Reading the interface between an antibody and SdhE

The target is the FAD assembly factor SdhE: MTGLILSSAELDPRRRRILFRCWHRGIREMDLILGQFAEAEIAQMDEATLDELERIMSEEDQDLVKYITGASPVPAHLQTPLFERIAACRPDFSPVTLEGLGRSE

The starting binder is an antibody Fv: VH: QVQLVQSGAEVKKPGASVKVSCKASGYTFTDYYIHWVRQAPGQRLEWMGDIYALLGTTGYNQKFKGRVTITRDTSASTAYMELSSLRSEDTAVYYCARYRDYALDSWGQGTLVTVSS VL: DIVMTQSPLSLPVTPGEPASISCRSRQSLQDRFGLNYLAWYLQKPGQSPQLLIYKASNRASGVPDRFSGSGSGTDFTLKISRVEAEDVGVYYCFQTKQIPYTFGGGTKLEIK

Predicted complex (target, then binder):
Amino acid sequence: MTGLILSSAELDPRRRRILFRCWHRGIREMDLILGQFAEAEIAQMDEATLDELERIMSEEDQDLVKYITGASPVPAHLQTPLFERIAACRPDFSPVTLEGLGRSE
Amino acid sequence: QVQLVQSGAEVKKPGASVKVSCKASGYTFTDYYIHWVRQAPGQRLEWMGDIYALLGTTGYNQKFKGRVTITRDTSASTAYMELSSLRSEDTAVYYCARYRDYALDSWGQGTLVTVSS
Amino acid sequence: DIVMTQSPLSLPVTPGEPASISCRSRQSLQDRFGLNYLAWYLQKPGQSPQLLIYKASNRASGVPDRFSGSGSGTDFTLKISRVEAEDVGVYYCFQTKQIPYTFGGGTKLEIK
């Protein structure tokens, strides 16, 4: 049961815009990290969690990749339960996974 | 500004291998992909594969998987493409290009590889 | 592989006149959010390709505003409102919707 259940969980305009931005980072790895996370959880997020997700999304993607993979220490303003969950849901970046998950719907 | 400088032209015999380098400057190498694209004489551009410089993760055109290996050296800001088991139809100009914001926005000068039968 | 077809193959144009180049894909390049994974490149004689348009309609930095891109899904168009001598070369469309990424066959723009 992967992917969006569009007919049963149609999203409001704010959540739809956030989901769009999560899937359109411009870096395949970040699309997978943020897009898959948001796809699974955005319908259940309260407004405060959406605010924090938007704040996380305002970071440069190159920096987020470094924080998530451990190449740079996580700055204090991102040391939150939400960011920790995003980092923990990191997908497999093998070539097969990337080929299957590129710009797909 | 952003510059991708490739290694010089190569002449190879069938069955050999070639390794083309692409040295980046003017930006943070680890922030972006490097893609490899070739163009045989009189033919269209053909995408071969890419590498995300930070993670070293690769994507390949299945047509070339098994013969092409894309790597990078982050300390040298350099990407590499190695093509093995060369054939005469591999004669082409090989380009590297930086991928940013859904497009190849900066290209190397190209490297002519000639495979003489 | 997503097959990309360009027309015309050759396009002779009088300087100052408009030009239009078509690119068609056999599969949609649009995702469920409406983004089109289509770019246009110009390869001038003896040079490396250069980016003109990305995401179907966005001009790259430094590209003159006489270049515009339009279309969605499977049908895309590059227009040049007033062709100049420096515009000669081969134009390629390129999709990044699905690996392997693929180019169109090219359209050679010439001054007649």
């Amino acid at each position: 049961m992967t992917g969006l259940i569009l007919s049963s969980a149609e999203l409001d305009p704010r959540r739809r815009r956030i989901l769009f931005r999560c899937w359109h980072r411009g870096i395949r790895e970040m699309d997978l990290i943020l897009g898959q996370f948001a796809e699974a959880e955005i319908a259940q997020m309260d407004e405060a969690t959406l605010d924090e997700l938007e704040r996380i999304m305002s970071e440069e993607d190159q920096d987020l990749v470094k924080y998530i993979t451990g190449a740079s220490p996580v700055p204090a303003h991102l040391q939150t339960p939400l960011f920790e969950r995003i980092a923990a849901c990191r997908p497999d970046f093998s070539p097969v996974t990337l080929e299957g998950l590129g710009r797909s719907e | 500004q952003v510059q991708l400088v490739q290694s010089g032209a190569e002449v190879k015999k069938p069955g050999a291998s070639v390794k083309v380098s692409c040295k980046a400057s003017g930006y943070t190498f680890t922030d972006y992909y490097i893609h490899w694209v070739r163009q045989a004489p009189g033919q269209r551009l053909e995408w071969m594969g890419d590498i995300y410089a930070l993670l070293g993760t690769t994507g390949y055109n299945q047509k070339f998987k098994g013969r092409v290996t894309i790597t990078r050296d982050t300390s040298a800001s350099t990407a590499y493409m190695e093509l093995s088991s060369l054939r005469s139809e591999d004669t082409a100009v090989y380009y590297c290009a930086r991928y940013r914001d859904y497009a190849l926005d900066s290209w190397g000068q190209g490297t002519l590889v000639t495979v003489s039968s | 592989d997503i097959v990309m077809t360009q027309s015309p193959l050759s396009l002779p144009v009088t300087p100052g006149e408009p030009a239009s180049i078509s690119c068609r894909s056999r599969q949609s390049l649009q995702d469920r959010f409406g983004l089109n994974y289509l770019a246009w490149y110009l390869q001038k004689p003896g040079q490396s390709p250069q980016l003109l348009i990305y995401k179907a309609s966005n001009r790259a930095s430094g590209v003159p505003d006489r270049f515009s891109g339009s279309g969605s899904g499977t049908d895309f168009t590059l227009k040049i409102s007033r062709v100049e001598a420096e515009d000669v070369g081969v134009y390629y469309c390129f999709q990044t919707k699905q690996i392997p990424y693929t180019f169109g066959g090219g359209t050679k723009l010439e001054i007649k």

The site spans helical residues such as Phe20, Trp23, Arg28, Glu29 and Val65, the loop from His24 to Ile27, and the tail around Arg103. Heavy-chain and light-chain residues carry the prefixes H: and L:, while unprefixed residues belong to the target. Numbering runs sequentially along each chain. All structures and binding effects here are computed, and only experiments could confirm them. Each mutant is built from and compared with the working design, the best so far.

1. What does H:Y102F/L:Y37L do? H:Tyr102 rests on Gly26 and hydrogen-bonds to its backbone, while L:Tyr37 hydrogen-bonds to His24 and lies against Arg103. Predicted affinity decreases, and the model cannot place the mutant reliably. Both changes remove a hydroxyl, so weaker anchoring to the His24 loop is a possible cause.

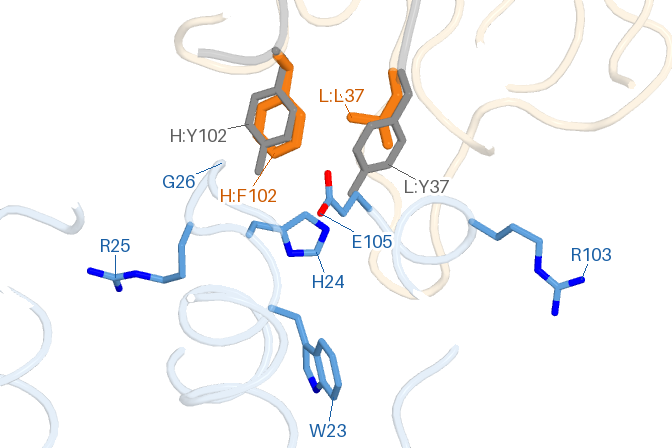
H:Y102F/L:Y37L near His24, Gly26 and Arg103, with old side chains in gray, new ones in orange and target residues in blue. Each close-up shows one of several predicted models, with close polar atoms joined by dashes; the discussion ignores those that don't recur across predictions.

2. How does H:D50L/H:L55P/L:L35V fare? H:Asp50 forms a salt bridge with Arg28, H:Leu55 touches Glu29 and Val65, and L:Leu35 touches His24. The mutant is far less likely to bind, by the model, and its placement is uncertain. Leucine cannot balance arginine's charge, and proline may distort CDR-H2.

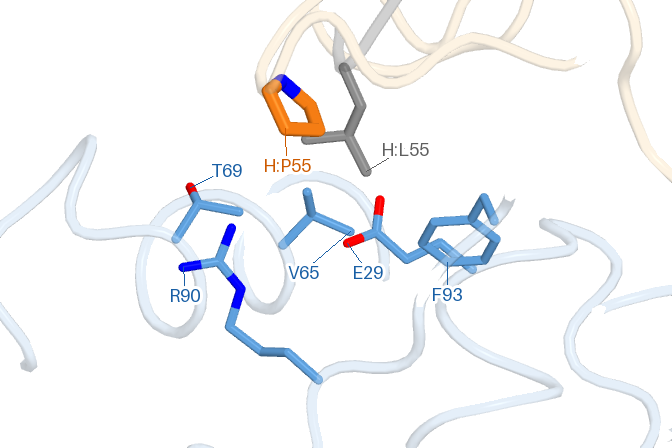
H:L55P near Glu29, Val65 and Phe93.

3. What follows from H:D50G/H:T58F/L:Y37A? H:Asp50 pairs with Arg28, H:Thr58 grazes Pro95 and Leu98, and L:Tyr37 meets His24 and Arg103. Predicted affinity drops sharply, with no dependable structure. A second loss of the aspartate suggests that Arg28 needs its partner, although the other changes could contribute.

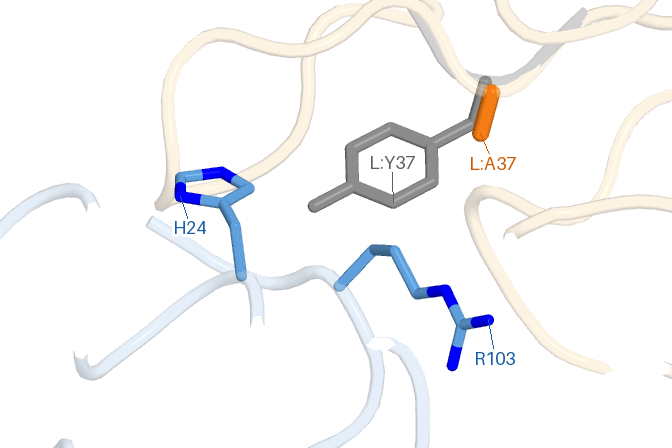
L:Y37A near His24 and Arg103, overlaid on the working design's pose.

4. What about H:Y33F/H:Y99R/L:T96M? H:Tyr33 lies against Ile27 and Arg28, hydrogen-bonding to Glu29 and the Arg28 backbone. H:Tyr99 skims Gly26 and Arg103, and the L:Thr96 backbone hydrogen-bonds to Arg103. The modelled interface deteriorates greatly, leaving no clear binding mode. Phenylalanine lacks the bonding hydroxyl, and the new arginine may repel Arg103.

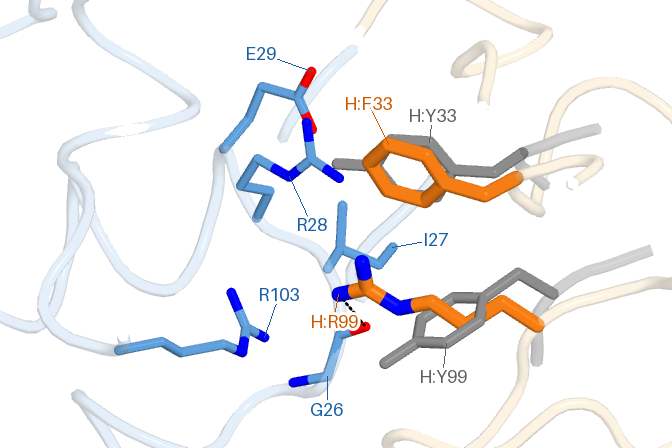
H:Y33F/H:Y99R near Arg28, Glu29 and Arg103.

5. Where does H:Y102F/L:R32F/L:K97S lead? H:Tyr102 bonds to the Gly26 backbone, and L:Arg32 pairs with Glu39 and touches Glu105. L:Lys97 lies along Arg103, their backbones hydrogen-bonded. These changes are expected to reduce affinity, and the pose is unresolved. Removing two positive charges near acidic target residues may add to the cost of the missing hydroxyl.

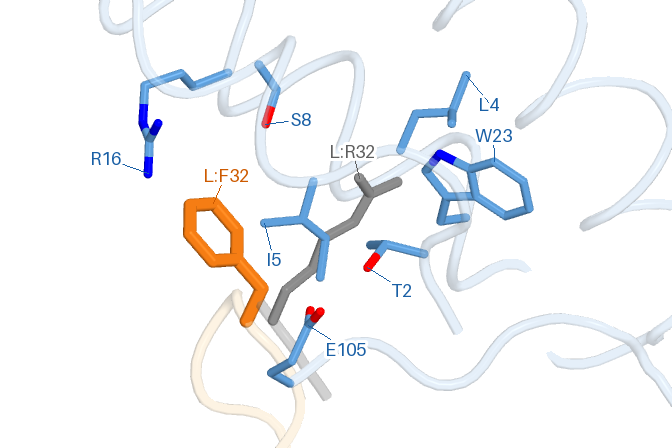
L:R32F near Arg16, Trp23 and Glu105.

6. How does H:T58P/L:K97V compare? H:Thr58 only brushes Pro95 and Leu98, whereas L:Lys97 meets Arg103 through both packing and a backbone bond. Predicted affinity decreases, with no trustworthy pose. Proline and valine both restrict backbone shape, so either could upset its loop.

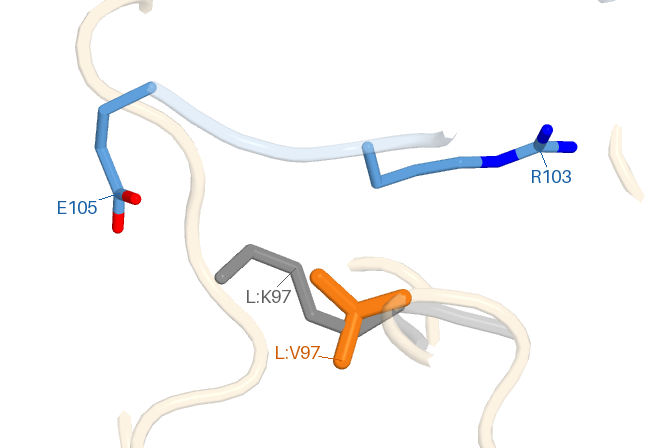
L:K97V near Arg103 and Glu105, overlaid on the working design's pose.

7. What comes of H:Y32V/H:L55S/L:Y37I? H:Tyr32 has no consistent target contact, H:Leu55 covers Glu29 and Val65, and L:Tyr37 reaches His24 and Arg103. By the model, binding becomes much less likely and the arrangement uncertain. Serine offers Val65 little nonpolar surface, and isoleucine may be a poor substitute for a flat ring beside Arg103.

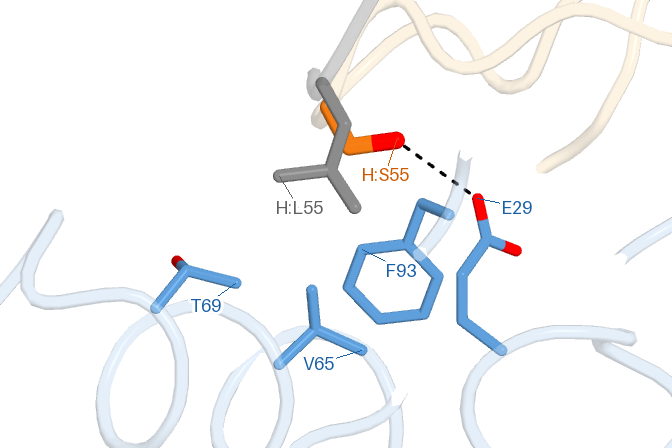
H:L55S near Glu29, Val65 and Phe93.

8. What happens with H:Y52L/H:T57I? H:Tyr52 sits against Ile27 and Glu29, and H:Thr57 hydrogen-bonds to Glu29. The modelled interface deteriorates badly and no pose is convincing. With two aliphatic side chains beside it, the Glu29 carboxylate may be shielded from water while short of hydrogen-bond partners.

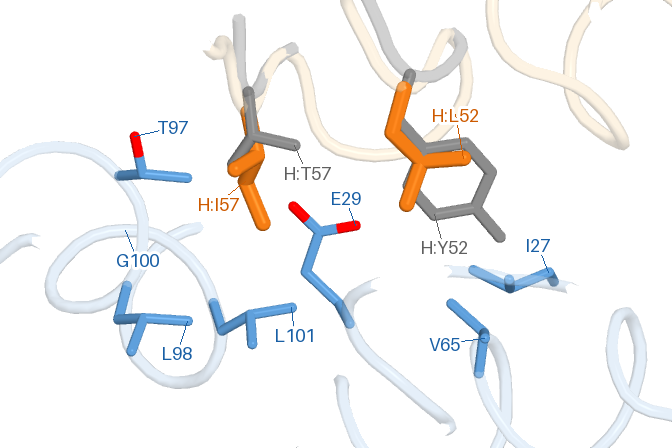
H:Y52L/H:T57I near Ile27, Glu29 and Val65.

9. What does H:D31E/L:K97Y do? H:Asp31 touches Gln62, and L:Lys97 runs alongside Arg103 with a backbone bond. Predicted affinity increases greatly, and this mutant becomes the working design. L:Tyr97 retains packing and a backbone bond to Arg103. L:Arg32 gains hydrogen bonds to the backbones of Gly102 and Arg103, and H:Thr30 gains one to Gln62. A better-held tail may explain the gain, since H:Glu31 itself sits near the like-charged Glu60.

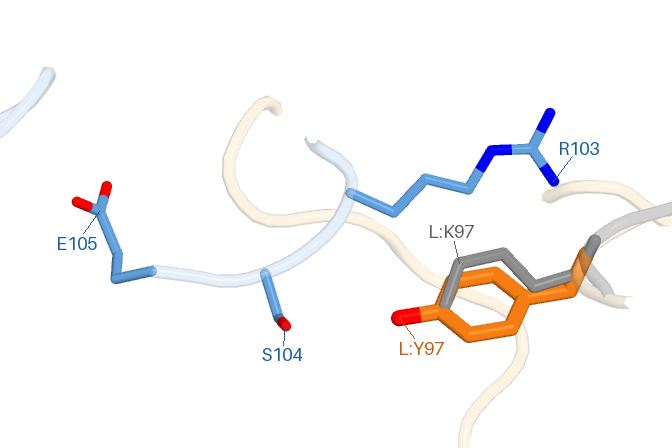
L:K97Y near Arg103, Ser104 and Glu105.

10. How does H:Y52K/L:Y97Q fare? H:Tyr52 contacts Ile27 and Glu29, while L:Tyr97 packs and bonds against Arg103. The pair is expected to reduce affinity severely, and the model settles on no reliable complex. Although lysine could attract Glu29, it probably cannot replace a broad ring against Ile27. The share due to L:Gln97 is unknown.

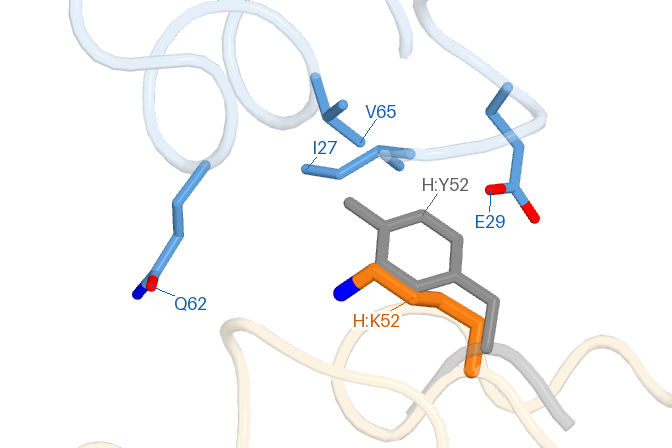
H:Y52K near Ile27, Glu29 and Val65.

11. What about H:E31D/H:Y33H/L:Y97R? H:Glu31 is near Glu60, H:Tyr33 packs on Ile27 and Arg28 and bonds to Arg28 and Glu29, and L:Tyr97 adjoins Arg103. The modelled interface improves, so these changes are carried forward. The restored H:Asp31 touches Gln62 again, though H:Thr30 loses its bond there. H:His33 keeps the Arg28 packing and the Glu29 bond, and L:Arg97 touches Gly102. Relieving the repulsion while preserving a partner for Glu29 may account for the gain.

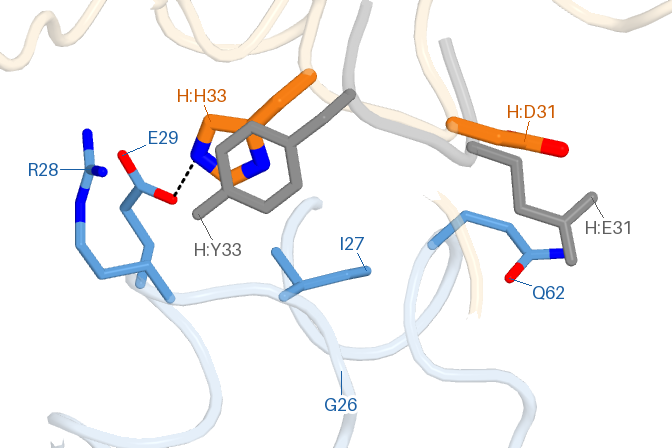
H:Y33H/H:E31D near Arg28, Glu29 and Gln62.

12. What follows from L:F33H/L:R97I? L:Phe33 nestles among Arg16, Leu19, Phe20, Trp23 and His24, and L:Arg97 touches Gly102. Predicted affinity falls steeply. L:His33 keeps these neighbors except Arg16, L:Ile97 merely skims Gly102 to Ser104, and H:Leu54 loses contact with Lys66. A polar ring probably suits this largely hydrophobic patch poorly, and the hold on the tail may also loosen.

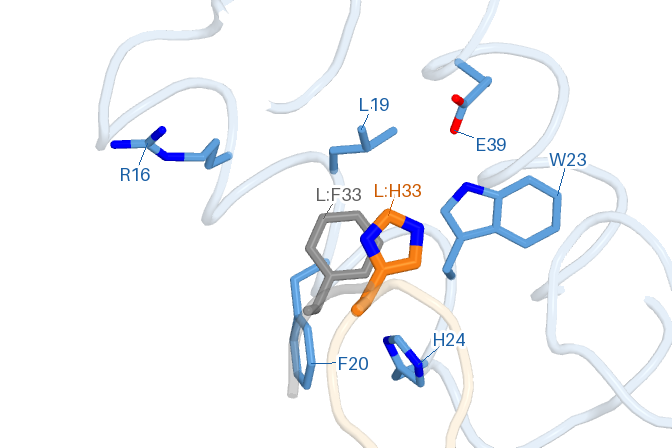
L:F33H near Leu19, Phe20, Trp23 and His24.

13. Where does H:Y52R/H:T57Q lead? H:Tyr52 covers Ile27 and Glu29, while H:Thr57 bonds to Glu29 and also touches Phe93. The mutant is much less likely to bind, by the model, which gives it no secure placement. Both newcomers can donate hydrogen bonds, so shape around Glu29 seems to matter as well as polarity.

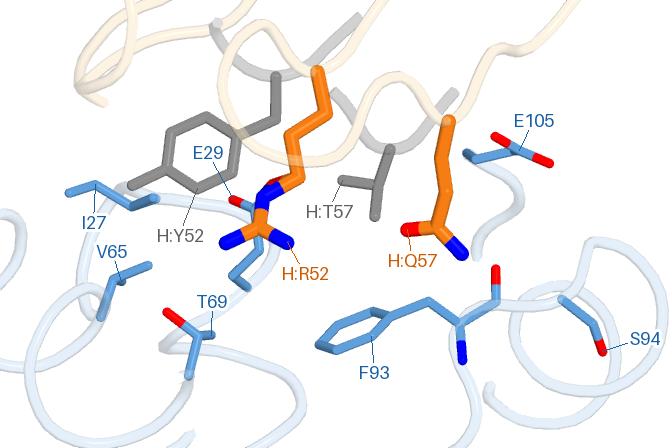
H:Y52R/H:T57Q near Ile27, Glu29 and Phe93.

14. How does H:D31T/H:T57I/L:L35I compare? H:Asp31 touches Gln62, H:Thr57 meets Glu29 and Phe93, and L:Leu35 rests on His24. Predicted affinity decreases. H:Thr31 bonds to Gln62 and L:Ile35 adds contact with Phe20, but H:Ile57 keeps only Phe93. H:Leu55 also leaves Glu29, and L:Tyr37 loses its His24 bond. The reduced support for Glu29 plausibly outweighs the additions.

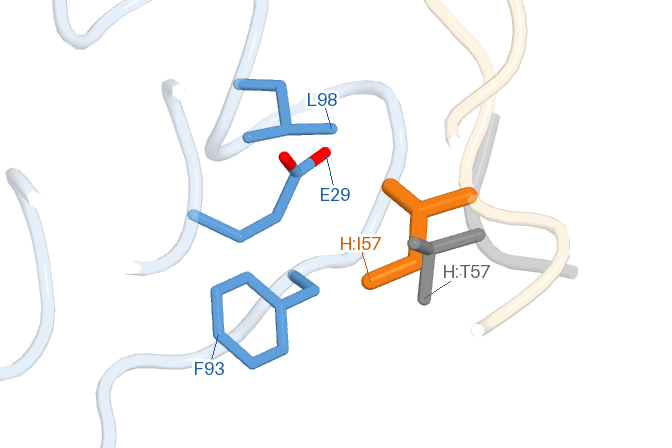
H:T57I near Glu29, Phe93 and Leu98.

15. What comes of H:Y99E/L:L35M/L:Y37F? H:Tyr99 just brushes Gly26, L:Leu35 touches His24, and L:Tyr37 hydrogen-bonds to His24. The combination is expected to enhance affinity and becomes the working design. H:Glu99 forms a salt bridge with Arg103, L:Phe37 packs against that arginine, and L:Met35 spans Phe20 and His24. H:Tyr102 trades a bond to the His24 backbone for one to the target's Asp31 and also touches Arg103. Surrounding Arg103 with an acid and aromatic rings is a likely benefit, and the hydroxyl of L:Tyr37 appears dispensable here.

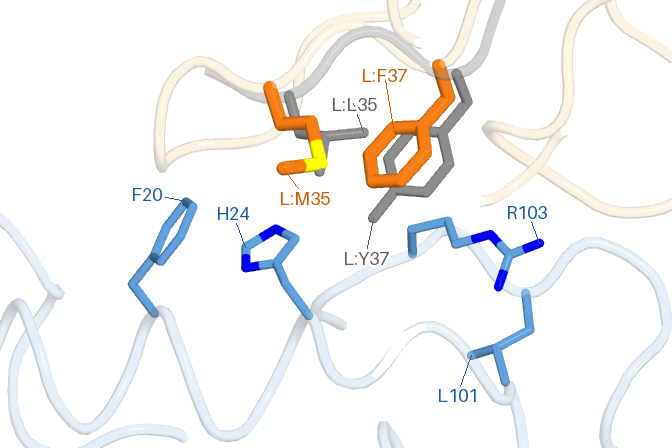
L:L35M/L:Y37F near Phe20, His24 and Arg103.

16. What happens with H:Y102F/L:R32F/L:Y101F? H:Tyr102 bonds to Asp31 and the Gly26 backbone. L:Arg32 pairs with Glu39 and bonds to Arg16 and Ser104, and L:Tyr101 bonds to Arg28 and Arg103. The modelled interface deteriorates. H:Phe102 still packs on His24, Gly26 and Arg103 but makes no hydrogen bonds, L:Phe32 lies against Leu6 to Ser8, and L:Phe101 scarcely reaches the arginines. Nonpolar contact apparently cannot repay the lost polar links.

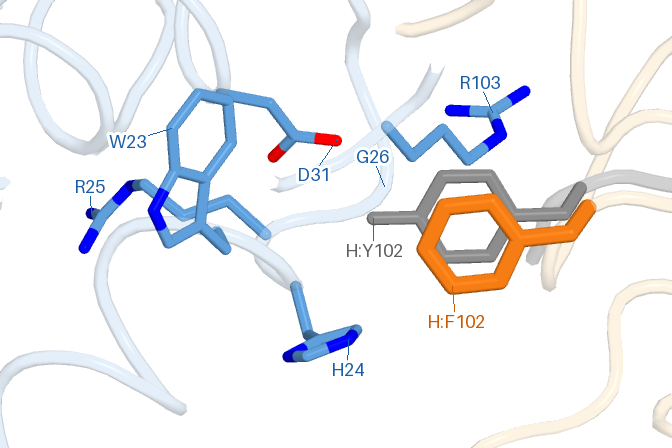
H:Y102F near His24, Gly26, Asp31 and Arg103.

17. What does H:T58G/L:F33L do? H:Thr58 lightly touches Arg28, Phe93, Pro95 and Leu98, and L:Phe33 contacts Leu19, Phe20, Trp23, His24 and Ser104. Predicted affinity is essentially unchanged, and the working design stays. H:Gly58 remains peripheral, while L:Leu33 keeps all those contacts but Ser104. Taken with the earlier histidine, this suggests that the patch needs hydrophobicity more than a ring.

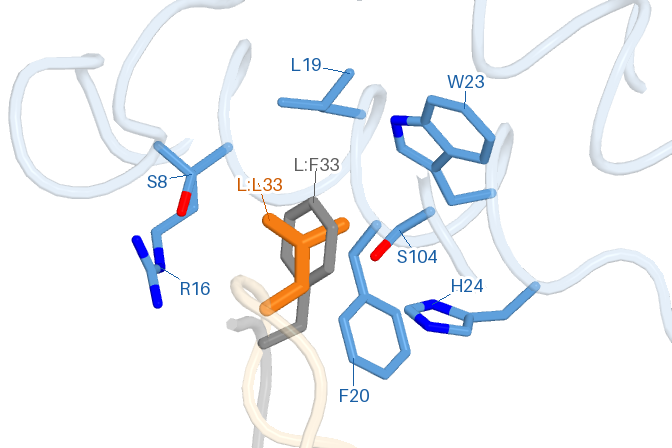
L:F33L near Leu19, Phe20, Trp23 and His24.

18. How does H:H33F/H:L54R/H:E99Y fare? H:His33 touches Arg28 and bonds to Glu29, H:Leu54 lies on Gln62, Val65 and Lys66, and H:Glu99 pairs with Arg103. Predicted affinity decreases greatly, and the pose becomes unreliable. Earlier working designs tolerate H:Tyr99, so that reversion seems insufficient as an explanation. Phenylalanine also denies Glu29 a donor, and arginine may repel Lys66.

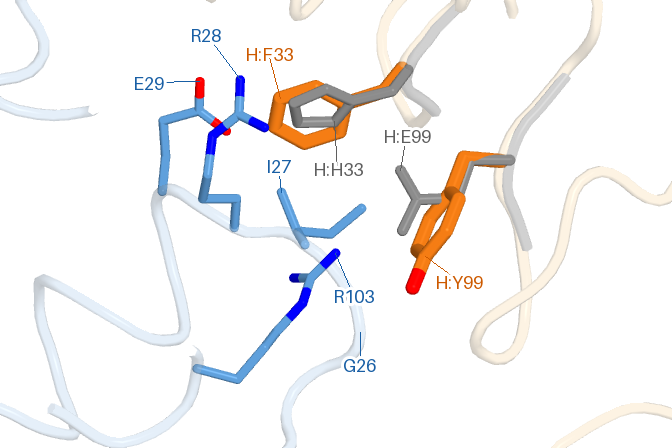
H:H33F/H:E99Y near Arg28, Glu29 and Arg103, overlaid on the working design's pose.

The best design overall is mutant 15, which differs from the start by H:Y33H/H:Y99E/L:L35M/L:Y37F/L:K97R. Its predicted affinity is much higher than the start's, and its interface is modelled with confidence.

The final sequence is: VH: QVQLVQSGAEVKKPGASVKVSCKASGYTFTDYHIHWVRQAPGQRLEWMGDIYALLGTTGYNQKFKGRVTITRDTSASTAYMELSSLRSEDTAVYYCARERDYALDSWGQGTLVTVSS VL: DIVMTQSPLSLPVTPGEPASISCRSRQSLQDRFGMNFLAWYLQKPGQSPQLLIYKASNRASGVPDRFSGSGSGTDFTLKISRVEAEDVGVYYCFQTRQIPYTFGGGTKLEIK

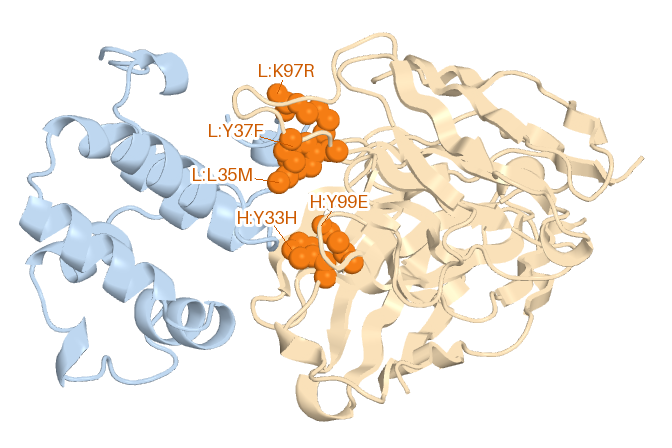
The whole final complex, with the target in pale blue, the binder in pale orange and side chains that differ from the start as orange spheres.

What does SdhE want from a binder? Every mutant combines changes, so preferences at single positions remain inferences. Around Arg28 and Glu29, the predictions favor an acid at H:50, a ring that can donate a hydrogen bond at H:33, tyrosine at H:52 and a small hydroxyl side chain at H:57. Leucines at H:54 and H:55 cover the neighboring Val65.

The tail's Arg103 is best served, in the models, by an acid at H:99, an aromatic ring at L:37 and backbone bonds from CDR-L3. Tyrosine and arginine both appear in improved designs at L:97, and the final arginine pairs with Glu105. The tyrosines at H:102 and L:101 link Gly26, Asp31, Arg28 and Arg103 to the binder, while L:Arg32 answers Glu39. The patch formed by Leu19, Phe20 and Trp23 favors phenylalanine or leucine at L:33, with a nonpolar neighbor such as methionine at L:35.

The predictions argue against stripping polar partners from Arg28 or Glu29, removing the H:Tyr102 hydroxyl, or making L:33 polar. They also disfavor mutants with proline in CDR-H2, an aliphatic residue at L:37, or new positive charge facing Arg103 or Lys66.